Side-chain edits in a minibinder against FlgN

The target is the FlgN protein from Corynebacterium: MHIDTEKSLRTLQQLRDQLETFAADLRGSEPIVTSDMLGEGFADQARIIARQLNSIHQENLRRSLTLINATRKAEAQIHELVRQEAVNVHTLGAIDAEGATR

The starting binder, a 91-residue minibinder: MKKSISEEIADEILKFLLELTAEELIDQGAKTVAELTGDIEEAKELLRKAIKELFKELPPGLNPSSAPEAYKKIQQIFIEVFKEAREKKEQ

Co-folded model of the target and the binder:
């Protein structure tokens, strides 16, 4: 099986850049719920909603970072494939040259 | 216009994250809305309905430039549904 490693790396690098941009924007999208947003007599509920929205927000920040790290690991795996392919080509070249001297 | 494969993958990932945000909003928010409706399944349906209407208004193909605004709108749905439920109870 042949994998186009250069195209795969470019795709992963572009994907990581897009995810990093989204994660940065997400950090600027922290939910703001003031005590008076739900009207008179509902300040406690506003506080509960604020905590619920912040919990979801923190989880999404964590997910975004996890996805970014996954792209970095995939890039590292492709770099290892490139390294292994270069080793294999070198080994085959040495075998061919040895065979030709016979 | 044509999207690159990396843009298509990013759009699907961002859509998935928005869907997870919406699901967690329903799961966690229904308890608070149910304080007004008295019925947690009714509270969940109010939240689902509002989220469904929001997703109908989203542009096709989310991307890094449009996804943060959609994310903020999902956060606001909780507040809007709570206010709607309060108004019905006061009638």
């Amino acid at each position: 099986m042949h994998i186009d490693t250069e195209k795969s790396l470019r795709t992963l690098q572009q994907l990581r850049d897009q995810l990093e941009t989204f994660a940065a924007d997400l950090r600027g999208s922290e939910p703001i719920v003031t005590s008076d947003m739900l009207g008179e007599g509902f300040a406690d509920q506003a506080r509960i909603i604020a905590r619920q929205l912040n919990s979801i927000h923190q989880e999404n920040l964590r997910r975004s970072l996890t996805l970014i790290n996954a792209t970095r690991k995939a890039e590292a795996q492709i770099h290892e494939l490139v390294r292994q392919e270069a080793v294999n080509v070198h080994t085959l070249g040495a075998i061919d040259a040895e065979g030709a001297t016979r | 216009m044509k999207k690159s494969i990396s843009e298509e993958i990013a759009d699907e990932i961002l859509k998935f994250l928005l869907e997870l945000t919406a699901e967690e909003l329903i799961d966690q928010g229904a308890k608070t809305v149910a304080e007004l409706t008295g019925d947690i399944e009714e509270a969940k349906e109010l939240l689902r309905k509002a989220i469904k209407e929001l997703f109908k208004e989203l542009p096709p193909g989310l991307n890094p430039s449009s996804a943060p605004e959609a994310y903020k709108k999902i956060q606001q749905i909780f507040i809007e549904v709570f206010k709607e439920a309060r108004e019905k109870k006061e009638q």

Every structure and binding outcome here is predicted by computation, and none is measured in a laboratory.

1. Problem: True or false: compared with the starting design, our first baseline, I13L changes binding very little. Solution: True, as predicted. Binder Ile13 rests on target Leu15, while leucine meets target Leu67 instead, apparently an even trade of hydrophobic contacts. The baseline stays.

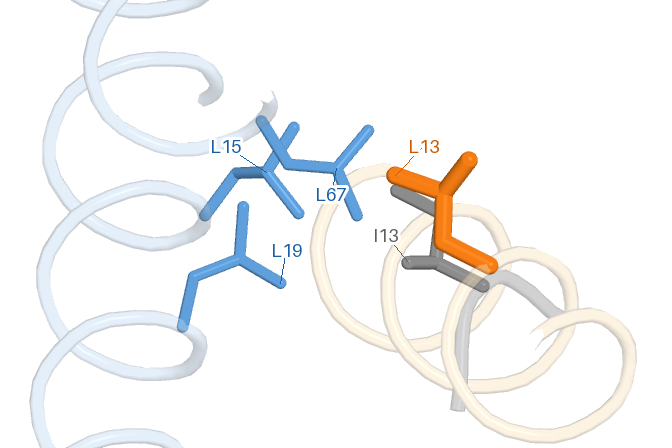
I13L near target Leu15, Leu19 and Leu67, with the old side chain gray, the new one orange and target residues blue. Dashes in these pictures mark polar contacts in a single prediction; a bond that most other predictions lack is treated as absent in the text.

2. Problem: What is the verdict on Q28I with K72H? Solution: Predicted to be detrimental, so neither is kept. Binder position 28 still touches target Ile56 but loses its backbone hydrogen bond to target Gln52, and position 72 draws away from target Ser29. Either loss could matter.

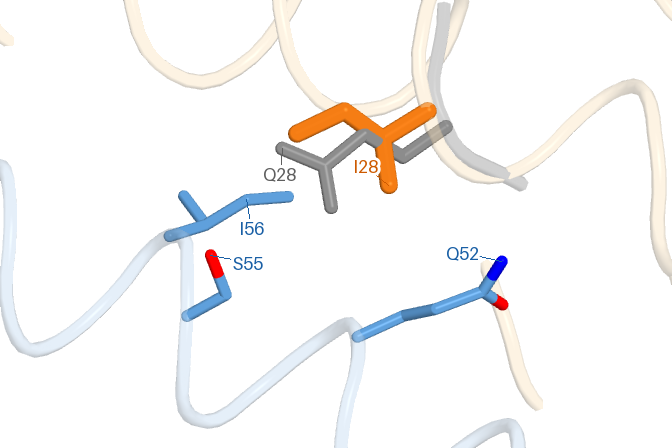
Q28I with target Gln52, Ser55 and Ile56.

3. Problem: Is binding worse or better with P64K? Solution: Better, in the prediction. Binder Pro64 lies against target Gln18 and Thr21, whereas lysine only grazes target Asp25. Binder Ile13 gains target Leu19, which may help, but the local contacts do not explain the improvement. This mutant becomes the baseline.

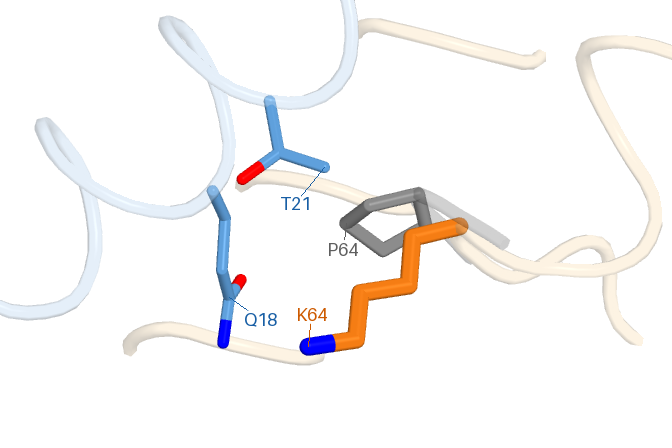
P64K with target Gln18 and Thr21.

4. Problem: Is the I79K mutant worse at binding than the baseline? Solution: Yes, it is predicted to be far worse and is dropped. Binder Ile79 lightly touches target Val33, Met37, Leu38 and Ile49, and the mutant has no reliable bound structure. A charge probably suits these hydrophobic surroundings poorly.

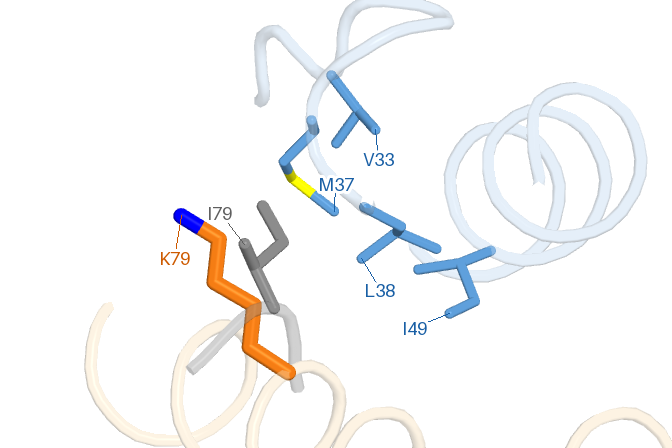
I79K with target Val33, Met37, Leu38 and Ile49.

5. Problem: Do I5L and Q75A together leave binding better or worse? Solution: Far worse, as modelled, so the baseline stands. Binder Leu5 sits closer to target Thr11, but alanine cannot make Gln75's hydrogen bond to the backbone of target Ser29. Binder Tyr71 also loses that serine. The missing bond is a plausible cause, though this pair cannot establish it.

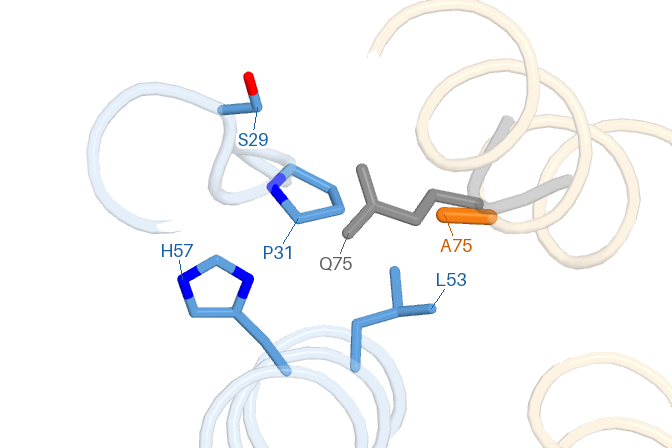
Q75A with target Ser29, Pro31, Leu53 and His57.

6. Problem: Our budget covers only mutants that improve binding. Does L14I with E24M qualify? Solution: It doesn't; predicted binding is flat. Binder position 14 keeps target Phe22. Met24 gives up the binder's salt bridge to target Arg63 but lies along target Ile56, Glu59 and Arg63, so packing may compensate.

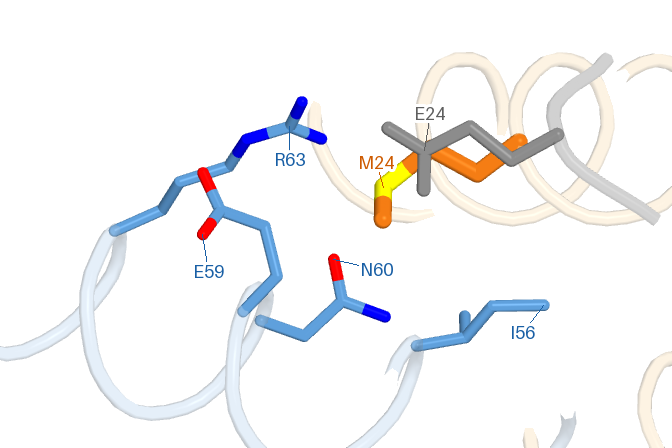
E24M with target Ile56, Glu59 and Arg63.

7. Problem: True or false: L17R with Q28H changes binding very little. Solution: False; predicted binding deteriorates sharply, and both are discarded. In the baseline, binder Leu17 touches target Phe22 and Arg63, and binder Gln28 bonds to target Gln52. The mutant cannot be placed with confidence. Repulsion between the arginines is plausible, but the histidine may contribute.

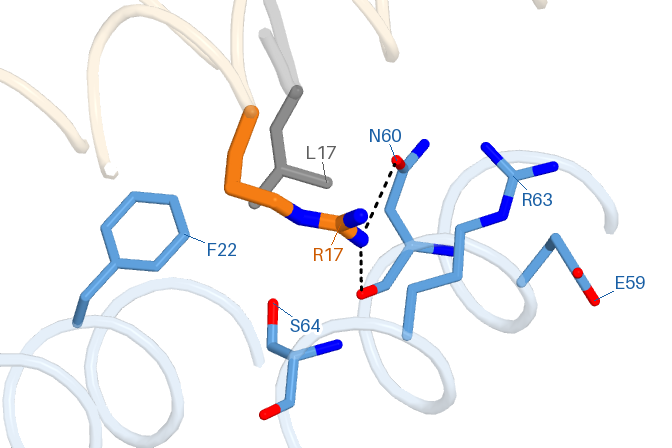
L17R with target Phe22, Asn60 and Arg63.

8. Problem: What is the verdict on E24W? Solution: Strongly detrimental in the prediction, so Glu24 stays. This binder glutamate touches target Ile56 and pairs with target Arg63; with tryptophan, no trustworthy complex emerges. Since methionine is tolerated in mutant 6, the rigid, bulky ring is a likelier cause than the lost charge.

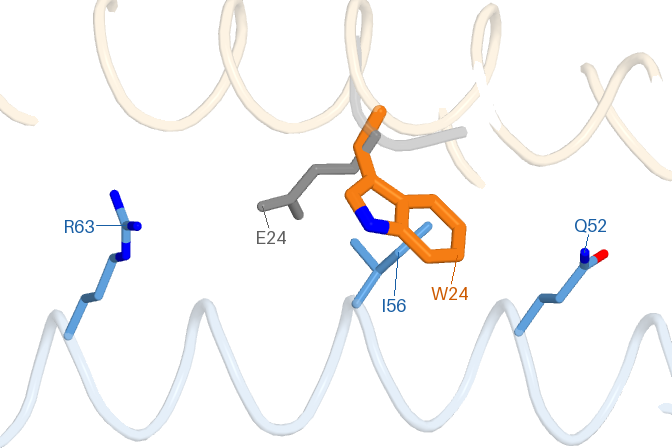
E24W with target Gln52, Ile56 and Arg63.

9. Problem: Is binding worse or better with S6L and Q75T? Solution: Much worse, as computed, and neither is carried forward. Binder Ser6 hydrogen-bonds to target Gln14, and binder Gln75 to the target's Ser29 backbone. The mutant's placement is uncertain, but leucine lacks a hydroxyl and threonine may be too short, putting both bonds at risk.

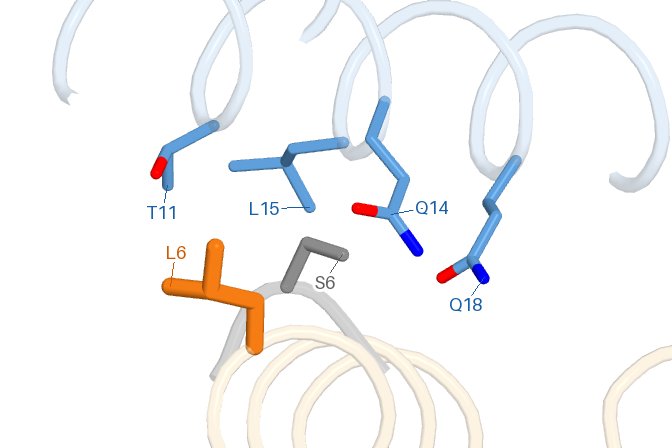
S6L with target Thr11, Gln14, Leu15 and Gln18.

10. Problem: Is the mutant with I5L, P68V and R86K worse than the baseline? Solution: No, it is predicted to be better and becomes the baseline. Binder Leu5 settles against target Thr11, Val68 adds target Phe22 to its contact with target Asp25, and Lys86 preserves arginine's contacts with target Leu38 and Phe42. Extra hydrophobic packing may help, though no edit earns the credit alone.

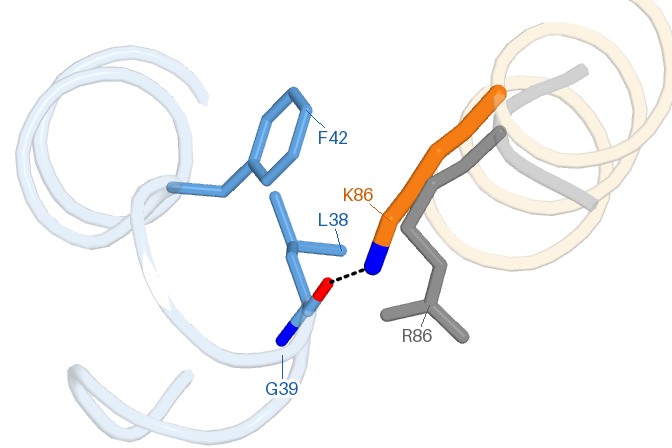
R86K with target Leu38, Gly39 and Phe42.

11. Problem: Do L5I, L20V and E35K leave binding better or worse? Solution: Neither; predicted binding looks about equal, and the baseline holds. Binder positions 5 and 20 loosen from target Thr11 and Arg63 respectively, while position 35 brushes target Ile48 instead of Gln45. Binder Leu17 regains target Phe22, perhaps offsetting small losses.

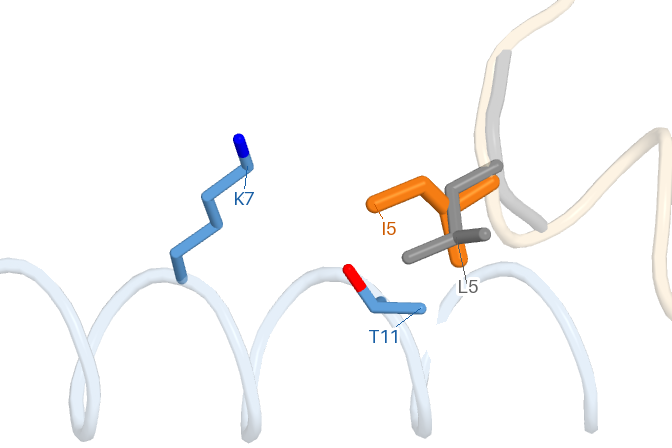
L5I with target Lys7 and Thr11.

12. Problem: If we can afford only improvements, does Q75A alone qualify? Solution: It doesn't; predicted binding goes down. Alanine touches target Pro31 and Leu53 but loses the hydrogen bond to target Ser29, while binder Tyr71 loses target Ser29 and Asn60. With the edit isolated, glutamine's long polar side chain appears to matter.

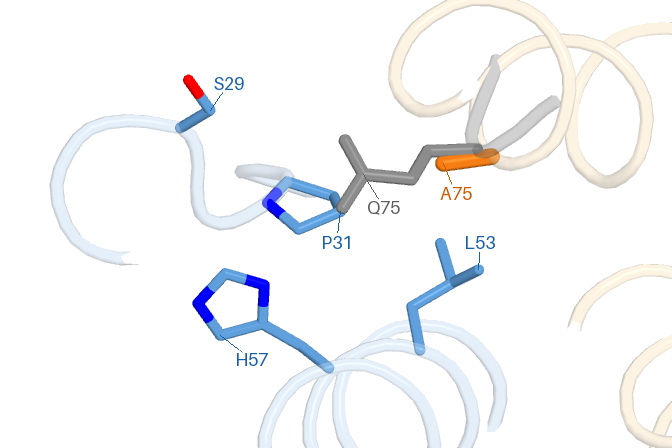
Q75A with target Ser29, Pro31, Leu53 and His57.

13. Problem: True or false: A10I with I79L changes binding very little. Solution: True in the prediction, so neither is adopted. Binder Ile10 adds target Leu15 and Leu19, but binder Ser6 loses packing against target Gln14 and Leu15. Position 79 trades target Met37 for Val33. Gains and losses seem to cancel.

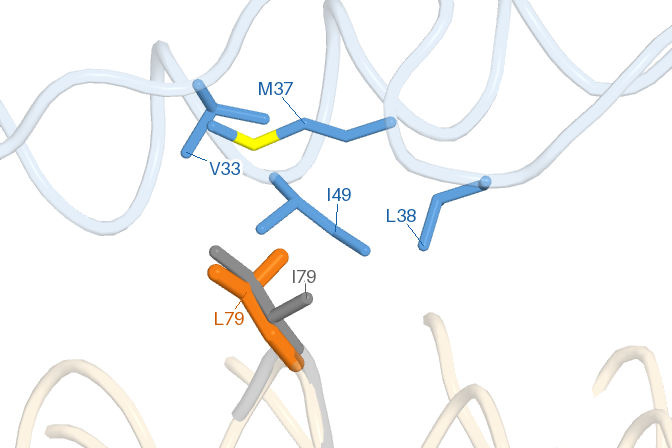
I79L with target Val33, Met37, Leu38 and Ile49.

14. Problem: What is the verdict on K64P with K83L? Solution: Predicted to be highly beneficial, giving a new baseline. Binder Lys64 by now touches target Gln18 and Thr21; proline keeps both and adds target Phe22. Binder Leu83 offers target Leu38 a nonpolar partner. Elsewhere, binder Ser6 gains a backbone hydrogen bond with target Gln18, and binder Leu17 and Leu36 pick up target Phe22 and Phe42 respectively. Because removing this proline helps in mutant 3, the gain may come from Leu83 or from proline's changed surroundings.

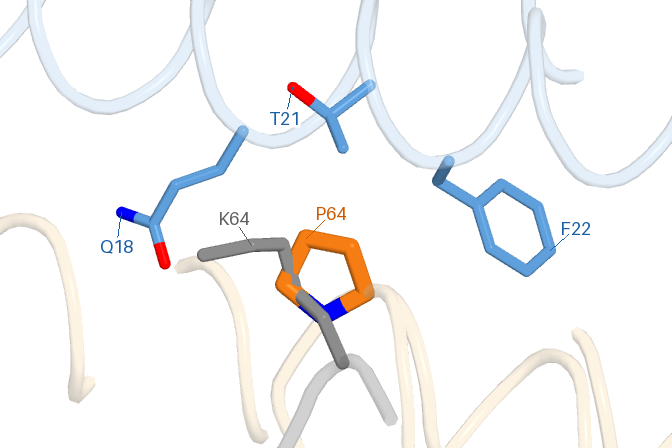
K64P with target Gln18, Thr21 and Phe22.

15. Problem: Is binding worse or better with L5F? Solution: Neither; it is predicted to be about unchanged, and leucine stays. Both side chains rest on target Thr11, so the ring finds no new partner. Binder Ser6 loses target Leu15 and its backbone bond with target Gln18, apparently at little cost.

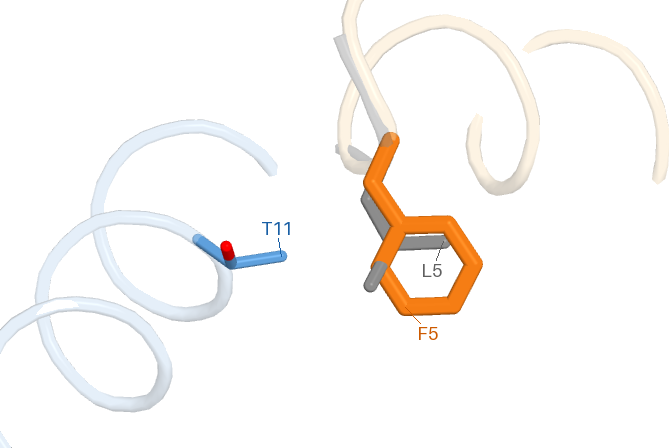
L5F with target Thr11.

16. Problem: Is the mutant with L17Q, K72Q and F82L worse than the baseline? Solution: Yes, far worse as modelled, and it is set aside. Binder Gln17 and Gln72 form hydrogen bonds to target Ser64 and Ser29 respectively. However, position 17 loses target Phe22, Arg63 and Leu67, position 82 retains only target Ile49, and binder Gln75 loses its hydrogen bond. The new polar contacts seem unable to repay these losses.

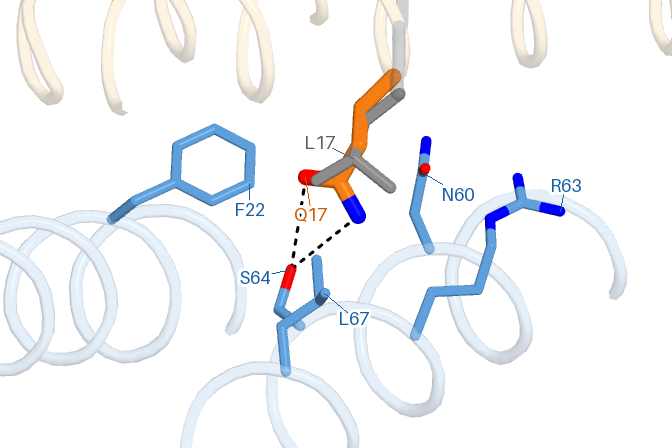
L17Q with target Phe22, Arg63, Ser64 and Leu67.

17. Problem: Does F78L leave binding better or worse? Solution: Neither; computed binding is about level, so phenylalanine remains. Binder Leu78 loses target Gln52 but still covers target Ile49 and Leu53, suggesting that hydrophobic contact here needs no ring.

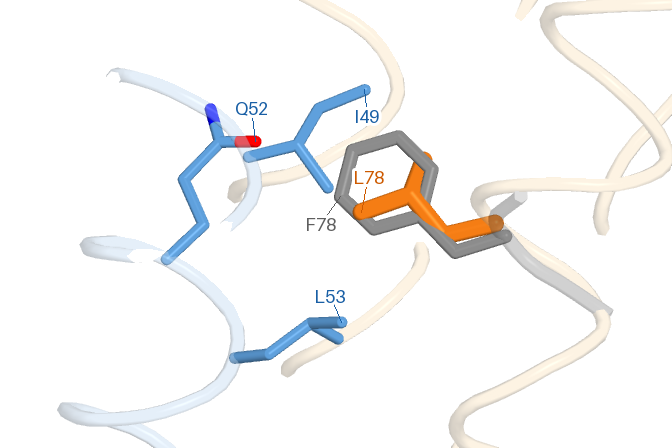
F78L with target Ile49, Gln52 and Leu53.

18. Problem: With a budget only for improvements, does the combination of L14H, Q75V and F82I qualify? Solution: It doesn't; predicted binding falls steeply. Binder His14 still meets target Phe22, but Val75 cannot hydrogen-bond to target Ser29, and Ile82 loses target Phe42 and Gln45. These losses resemble those of mutant 16, though their shares cannot be separated.

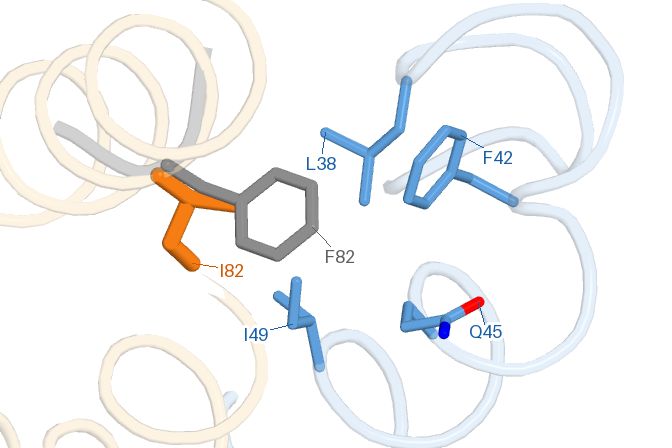
F82I with target Leu38, Phe42, Gln45 and Ile49.

19. Problem: True or false: Q28L with F78V changes binding very little. Solution: True, by prediction, and the baseline stays. Binder Leu28 keeps the backbone bond to target Gln52, unlike isoleucine in mutant 2, and binder Val78 still reaches target Ile49 and Leu53. That may explain why other losses, including binder Thr32's bond to target Gln52, are tolerated.

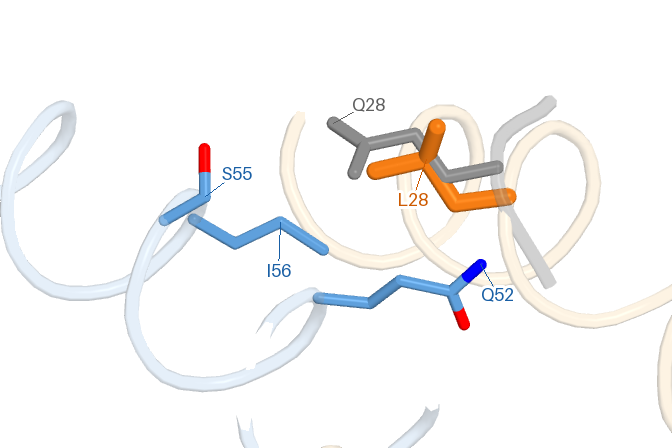
Q28L with target Gln52, Ser55 and Ile56.

The best design is mutant 14, predicted to bind far better than the start. It carries I5L, P68V, K83L and R86K, with proline restored at position 64.

Final sequence: MKKSLSEEIADEILKFLLELTAEELIDQGAKTVAELTGDIEEAKELLRKAIKELFKELPPGLNPSSAVEAYKKIQQIFIEVFLEAKEKKEQ

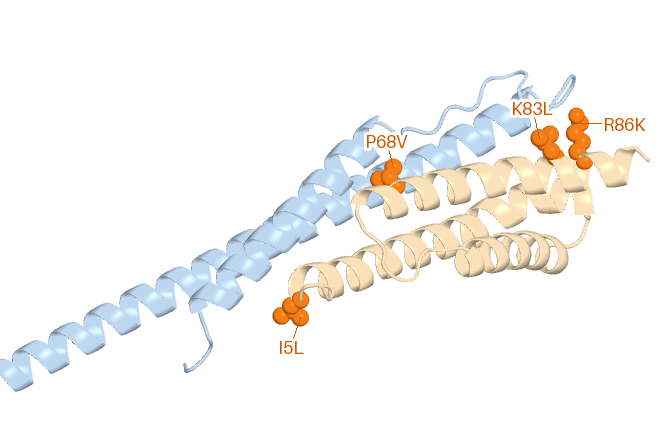
The final complex, with the target pale blue, the binder pale orange and side chains that differ from the start as orange spheres.

What does this target want from a binder? The predictions favor hydrophobic contact from the binder's first and third helices. Binder Leu14, Leu17, Pro64, Ala67 and Val68 gather around target Phe22, while binder Leu36, Phe82 and Leu83 cover the target loop bearing Leu38 and Phe42. Position 82 appears to want its aromatic ring, whereas 78 accepts smaller hydrophobic side chains and 5 accepts several shapes.

Among polar residues, the predictions most clearly favor binder Gln75, which reaches the target's Ser29 backbone. Binder Ser6, Thr21 and Tyr71 bond to target Gln14, Asn60 and His57 respectively, though none is tested alone. The predictions argue against lysine at 79, tryptophan at 24 and shorter side chains at 75. Polar residues at 17 and smaller ones at 82 also look unfavorable, but that evidence comes only from combined edits.